Antibody Fv variants against the mRNA interferase YafQ

The target is YafQ, a bacterial toxin that cleaves mRNA; the sequence used here may be only part of the protein.

Target sequence: MRITDTQATKLFLYITMLLKNEALPKIARDHSLQGEWIDFREFHIGGDTLVIYKTNDQNVYLARVGSHAQLFK

Starting Fv, heavy and light chains: VH: QVQLVQSGAEVKKPGASVKVSCKASGYTFTKLYMHWVRQAPGQGLEWMGRINPIDDSTKYAPRLQDRVTMTRDTSTSTVYMELSSLRSEDTAVYYCARPEGGGRKFLAYWGQGTTVTVSS VL: DVVMTQSPLSLPVTLGQPASISCKSSQSLVYYYGKTFLNWFQQRPGQSPRRLIYEASNRASGVPDRFSGSGSGTDFTLKISRVEAEDVGVYYCMQYLTSPPTFGQGTRLEIK

Predicted starting complex, target first:
């Protein structure tokens, strides 16, 4: 997997915000998923790249990173 | 081989609570969610909720969320389902079930069931 | 909640003949890339449920090839090409696209 410096910056920023229990900005398009990912969420880091994740009170679990097609096809 | 072994039958009065156990073996207990499904006599199946054994996180069916609690004990590879404020309509067989692999192939393996009877 | 409706609720069948069970969902079970989140289960008398079909049309491991699933969107069918005595039981469809997962009311298959 390759990501740009801008994408990497967003990735670390959003992980930090999640660990601080803060809402992600609208541009991240953070939302819940369905089906095989029913208990997971996703956020976007630009350029059709998204991150599938879940949280609890103490942790952020990053399950997958990739394009929409790579993750859902 | 995967096995899910549940605790024995229970008889309860209305208003009481019941705690059913489900002991898992044959796989890494903390890797997979455990689900609970119940079946009233002569009726269909109702999903009750699930627990992630690694971190205790839970999700419950909205109809039951104020009465159901799921916990786990990683040292004994056991999941518990507790239902409080029991009513006659809670009379059912209670099953634990897990997915196949990382949660992708839903409810592949089922316990033997635990009969809970609620009567005055 | 997504409502799952099965028909018929009772299905007497002669040994060796085909059987067909319908399941309809109150909303589409199709997600990204055409994936369909519908399972079929069999419950033999006195036993726990057994998964037969996942993702509408894929047979689970160990399920005989006389069982097949089909359908899309909201309309689904489980077929048994030649009913055997061991097929007696109740069959349930279940959706797992949207939480909570929900089941149909069941179809009881009996040998007449």
């Amino acid at each position: 997997m390759r990501i740009t410096d801008t994408q990497a910056t967003k990735l670390f920023l959003y992980i930090t915000m999640l660990l601080k229990n803060e809402a992600l900005p609208k541009i991240a398009r953070d939302h819940s998923l369905q089906g095989e990912w029913i208990d997971f969420r996703e956020f976007h880091i630009g350029g059709d790249t998204l991150v599938i994740y879940k949280t609890n009170d103490q942790n952020v679990y990053l399950a997958r990173v990739g394009s929409h097609a790579q993750l859902f096809k | 081989q995967v096995q899910l072994v549940q605790s024995g039958a229970e008889v309860k009065k209305p208003g009481a609570s019941v705690k059913v156990s489900c002991k898992a073996s044959g796989y890494t207990f903390t890797k997979l969610y455990m689900h609970w499904v119940r079946q009233a006599p002569g009726q269909g199946l109702e999903w009750m909720g699930r627990i992630n054994p690694i971190d205790d996180s839970t999700k419950y069916a909205p109809r039951l969320q104020d009465r159901v609690t799921m916990t786990r004990d990683t040292s004994t590879s056991t999941v518990y389902m507790e239902l409080s404020s029991l009513r006659s309509e809670d009379t059912a067989v209670y099953y634990c079930a897990r997915p196949e692999g990382g949660g992708r192939k839903f409810l592949a393996y089922w316990g033997q069931g635990t009969t809970v009877t609620v009567s005055s | 909640d997504v409502v799952m409706t099965q028909s018929p609720l009772s299905l007497p069948v002669t040994l060796g003949q085909p059987a067909s069970i319908s399941c309809k969902s109150s909303q589409s079970l199709v997600y990204y890339y055409g994936k369909t989140f519908l399972n079929w289960f069999q419950q033999r008398p006195g036993q726990s449920p057994r998964r037969l079909i996942y993702e509408a049309s894929n047979r689970a491991s160990g399920v005989p090839d006389r069982f097949s699933g089909s359908g899309s969107g909201t309309d689904f069918t489980l077929k048994i090409s030649r009913v055997e005595a061991e097929d007696v039981g109740v069959y349930y469809c279940m959706q797992y696209l949207t939480s909570p997962p929900t089941f149909g009311q069941g179809t009881r298959l009996e040998i007449k």

The site centres on a loop running through Q34, G35, E36, W37, I38, D39 and F40. It also takes in K54 on a strand, nearby N56, the helical residues H68, A69 and F72, and K73 just beyond them.

Binder residues always carry the label heavy or light, and unlabelled residues belong to the target. Numbering is sequential along each chain and follows no antibody scheme. All structures and outcomes come from computation, not from experiment. Each design is compared with its parent, the best design so far.

Design 1 is heavy R104→F + light Y31→K. This form is predicted to grip the target less tightly. In the parent, heavy R104 forms a salt bridge with E36, while light Y31 lies against Q34 and hydrogen bonds to its backbone. The variant cannot be placed reliably, so its contacts are unknown, but phenylalanine has no charge to offer E36 and lysine lacks tyrosine's flat ring.

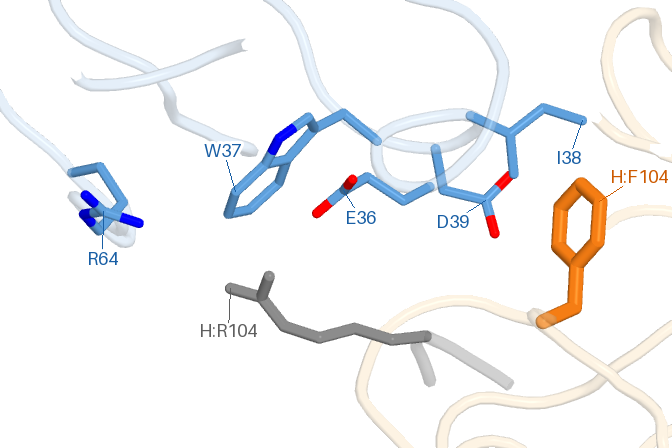
Heavy R104→F overlaid on the parent's pose near E36, W37 and D39, with the old side chain gray, the new one orange and target residues blue. Throughout, dashed lines are the polar contacts of just the one model drawn; the description keeps to bonds found in a majority of the models.

Design 2 is light Y31→P + light K35→F. According to the prediction, it binds worse than the parent. Light K35 normally rests against K73. The new binding geometry is uncertain; proline cannot donate the hydrogen bond to Q34 and may distort CDR-L1, though either replacement could be responsible.

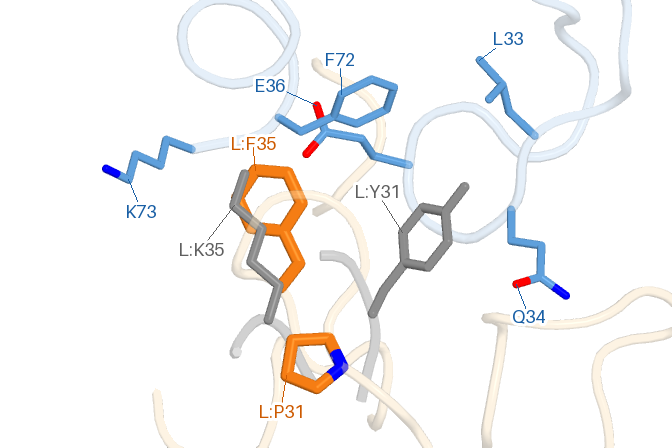
Light Y31→P + light K35→F overlaid on the parent's pose near Q34, F72 and K73.

Design 3 puts light Y33→D + light T98→Q into the binder, and predicted affinity falls. Light Y33 nestles against H68, A69, F72 and K73, hydrogen bonding to H68 and the A69 backbone, whereas light T98 only grazes Q34 and I38. There is no dependable model of the variant, but losing the well-connected ring seems the likelier cause.

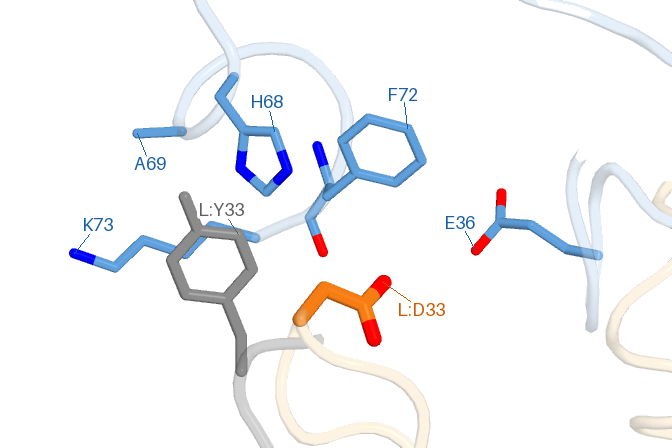
Light Y33→D overlaid on the parent's pose near H68, A69, F72 and K73.

With light F37→N + light Y96→T, design 4, computed binding goes down. Light F37 covers G35 and E36, and light Y96 brushes G35. Smaller polar side chains may leave this stretch poorly covered, although their placement is unresolved.

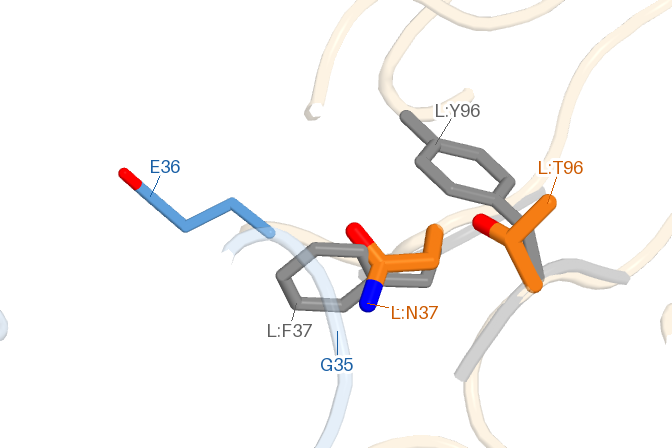
Light F37→N + light Y96→T overlaid on the parent's pose beside G35 and E36.

Should the binder carry heavy G102→I + heavy G103→N, as design 5 does, its affinity is expected to rise. Neither CDR-H3 glycine has a lasting contact. Now heavy N103 lies against E36, heavy I102 just reaches it, and light K35 gains a hydrogen bond to the F72 backbone. The side chains plausibly fill empty space and stiffen the loop. Both are carried forward in the new parent.

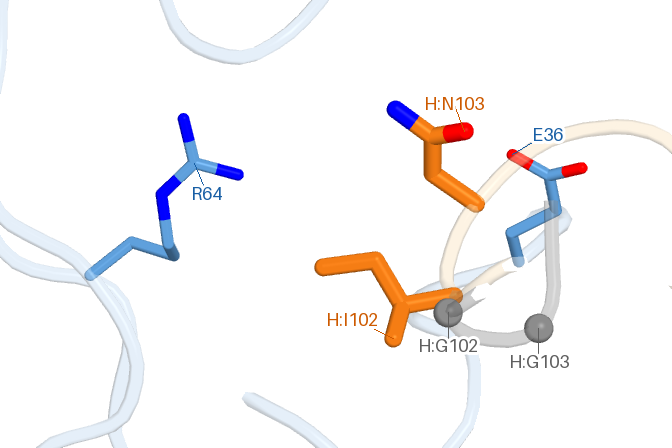
Heavy G102→I + heavy G103→N near E36 and R64, with the old binder overlaid on the new pose.

Design 6, the light Y31→D + light Y32→K form, is predicted to hold the target far less tightly. In the parent, light Y31 engages Q34 and light Y32 leans on H68 and F72. The new contacts are undetermined, but charged side chains are probably poor substitutes for rings beside this partly aromatic surface.

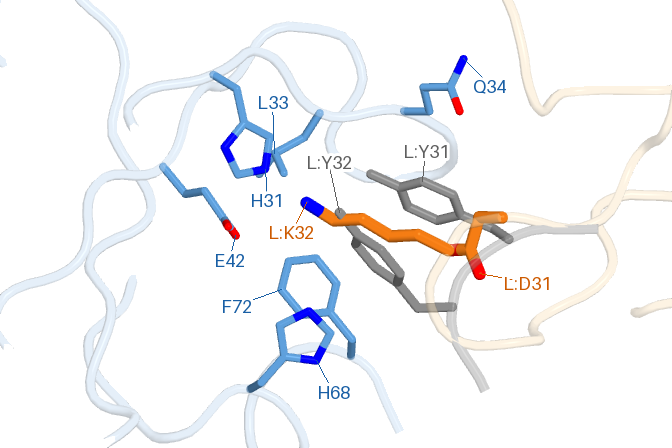
Light Y31→D + light Y32→K overlaid on the parent's pose near Q34, H68 and F72.

Design 7 is heavy N103→I + light F37→N. By the prediction, it binds far worse than the parent. Both original residues contact E36, and the variant settles into no trustworthy arrangement. Disturbing two neighbours of E36 at once may explain the size of the drop.

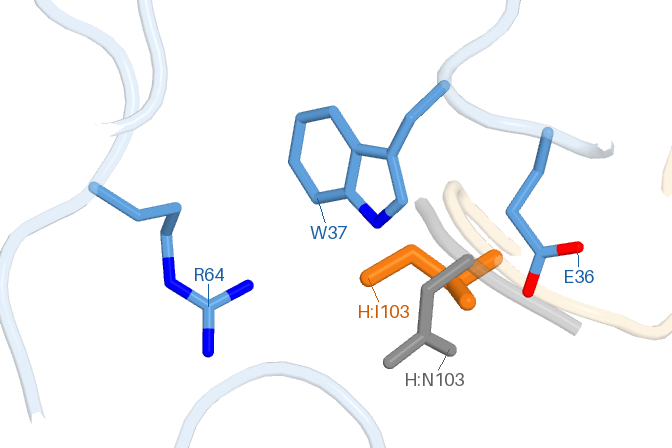
Heavy N103→I with E36, W37 and R64.

When light F37→Y + light S99→A go into design 8, modelled affinity falls. Light S99 only skims I38 in the parent, while light F37 sits on G35 and E36. An added hydroxyl might crowd that spot, but with the geometry uncertain and two changes made together, this remains a guess.

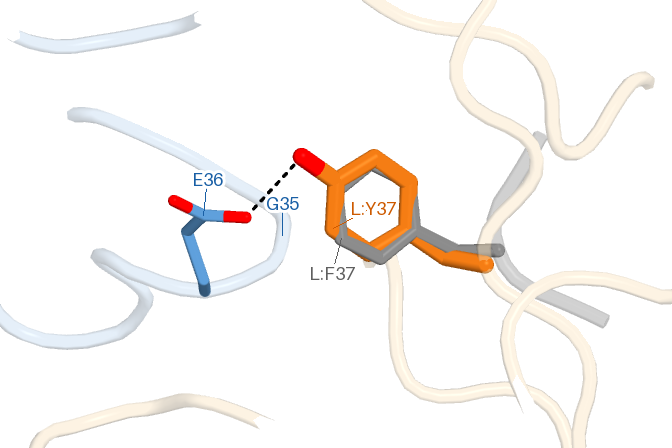
Light F37→Y with G35 and E36.

With heavy K59→H + light F37→L, design 9, predicted binding goes sharply down. The parent's heavy K59 forms a salt bridge with D39, which a shorter, mostly neutral histidine is unlikely to keep. Leucine stays hydrophobic but offers G35 and E36 no flat face. No reliable structure is available to check either idea.

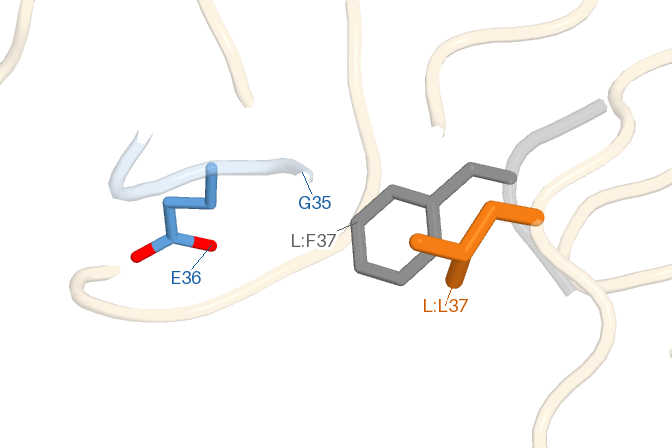
Light F37→L with G35 and E36.

If the binder carries heavy N52→D + heavy K105→G, as in design 10, its computed affinity rises greatly. Heavy N52 hardly reaches K54, whereas heavy D52 forms a salt bridge with it. Heavy K105 has no stable contact, whereas heavy G105 hydrogen bonds to E36 through its own backbone.

Around them, heavy D55 trades its K54 salt bridge for a hydrogen bond to N56, heavy Y33 settles against D39, heavy I54 meets Y61, and heavy R104 stops resting on E36. A well-placed charge and a more pliable CDR-H3 may both contribute. This design becomes the parent.

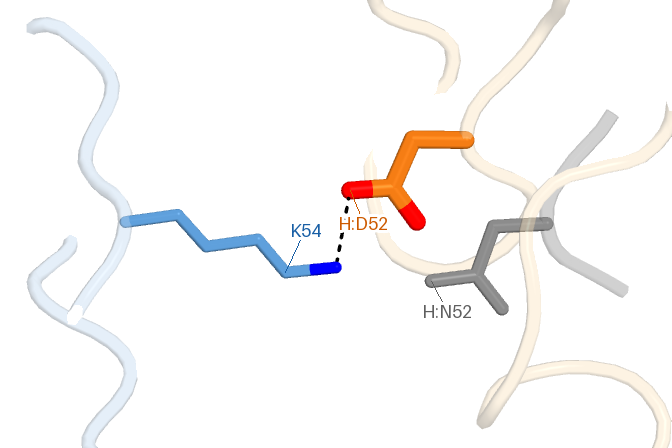
Heavy N52→D with K54.

Design 11, the heavy I102→F + heavy R104→N form, is predicted to grip about as tightly as the parent. Heavy I102 touches W37 and F40; phenylalanine touches W37 and A63. Heavy N104 retains a backbone hydrogen bond to E36 and adds contact with I38, but light Y96 loses its hydrogen bond and packing with E36. Gains and losses appear to cancel, and the parent stays.

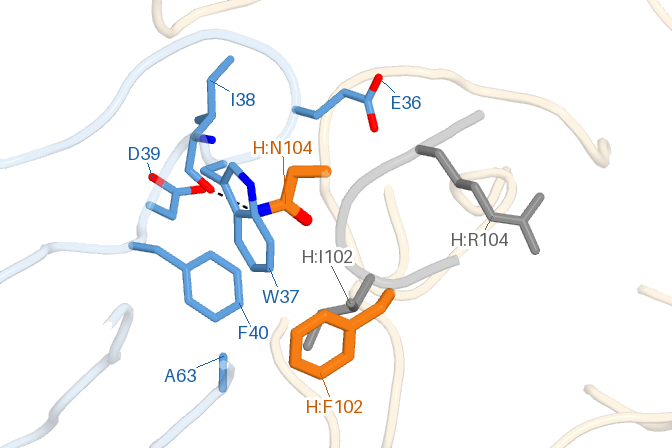
Heavy I102→F + heavy R104→N with E36, W37, I38, F40 and A63.

Design 12 is heavy R50→N + light Y31→Q. According to the prediction, it binds far worse. Heavy R50 lies against D39 and pairs with its charge, while light Y31 now touches F72 as well as Q34. The variant's placement is unclear, but it presumably gives up both the salt bridge and the ring's packing.

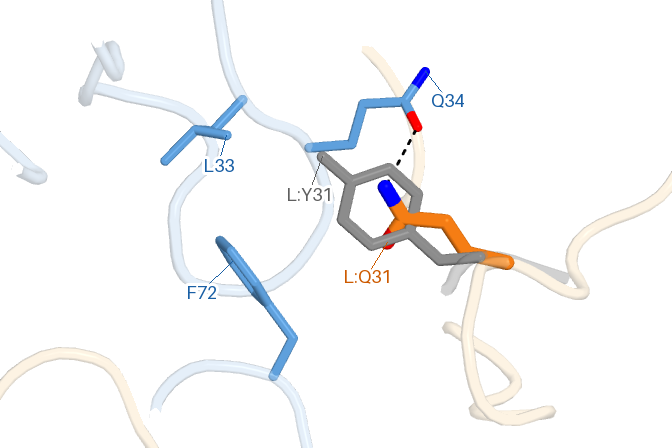
Light Y31→Q with L33, Q34 and F72.

Design 13 introduces light Y31→I + light Y32→I, and predicted affinity falls steeply. Together these tyrosines cover Q34, H68 and F72. The new contacts cannot be assigned, but hydrophobicity alone seems insufficient, as isoleucine has neither tyrosine's reach nor its hydroxyl.

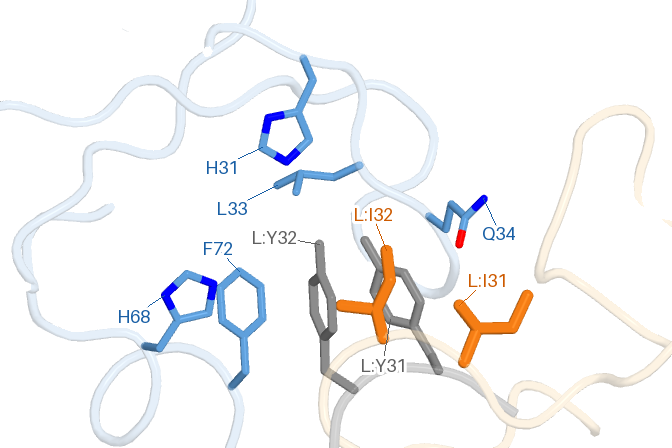
Light Y31→I + light Y32→I with Q34, H68 and F72.

With light Y96→R + light S99→D, design 14, computed binding goes up. Light Y96 contacts and hydrogen bonds to E36; arginine instead lies along I38 and forms a salt bridge with D39. Light D99 keeps serine's contact with I38 but brings a like charge near D39. Heavy Y33 gains a hydrogen bond to K54, while heavy G105 loses its bond to E36 and light Y31 leaves F72. The new salt bridge may outweigh these costs, though neither replacement is tested alone. Both are carried forward.

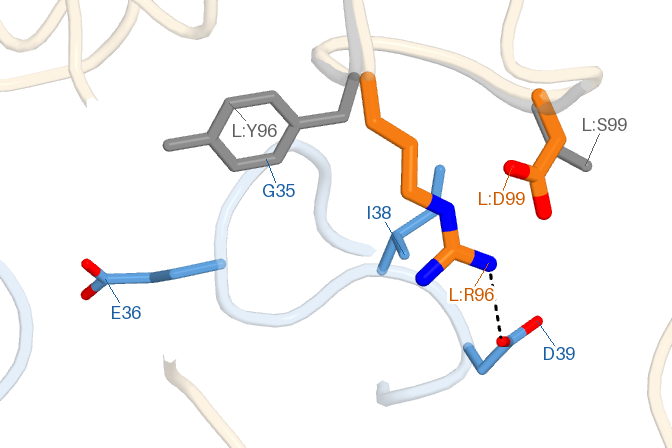
Light Y96→R + light S99→D with E36, I38 and D39.

Should the binder carry heavy I102→L + light Y31→T, as design 15 does, its affinity is expected to fall a long way. In the parent, heavy I102 fits against W37 and F40, and light Y31 holds Q34. Threonine is probably too short to do the same, and leucine's different branching may also matter, but no credible geometry emerges to tell.

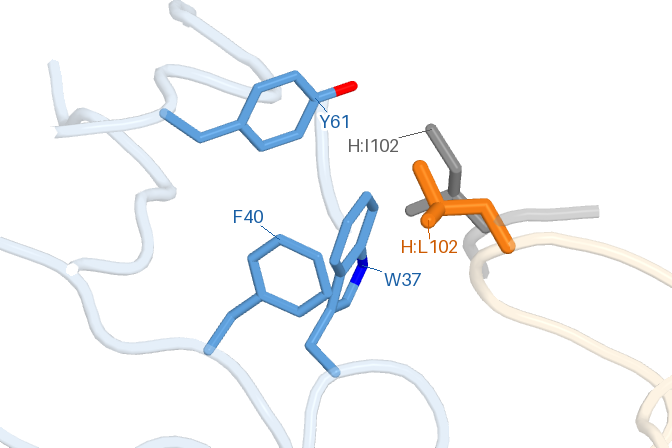
Heavy I102→L with W37, F40 and Y61.

The best overall is design 14, which carries heavy N52→D + heavy G102→I + heavy G103→N + heavy K105→G + light Y96→R + light S99→D. It is predicted to bind far better than the start, and its interface is modelled with moderate confidence.

Final Fv: VH: QVQLVQSGAEVKKPGASVKVSCKASGYTFTKLYMHWVRQAPGQGLEWMGRIDPIDDSTKYAPRLQDRVTMTRDTSTSTVYMELSSLRSEDTAVYYCARPEGINRGFLAYWGQGTTVTVSS VL: DVVMTQSPLSLPVTLGQPASISCKSSQSLVYYYGKTFLNWFQQRPGQSPRRLIYEASNRASGVPDRFSGSGSGTDFTLKISRVEAEDVGVYYCMQRLTDPPTFGQGTRLEIK

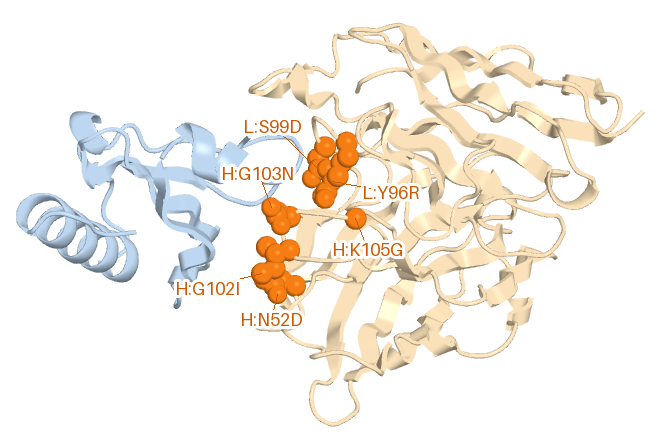
The final complex, with the target pale blue, the binder pale orange and side chains that differ from the start as orange spheres.

The predictions favor aromatic side chains in CDR-L1: light Y31 at Q34, light Y32 and light Y33 on the helix, and light F37 over G35 and E36. They also favor complementary charges, with heavy R50, heavy K59 and light R96 around D39 and heavy D52 facing K54. In CDR-H3, the favored combination is a hydrophobic residue at heavy 102 against W37, asparagine at heavy 103 beside E36, and glycine at heavy 105.

The changes to avoid are neutralizing the partners of D39 and replacing the CDR-L1 aromatics, whether with charged, polar or aliphatic residues. Every design that does either has lower predicted affinity, although the replacements all come in pairs, so each position's share remains an inference.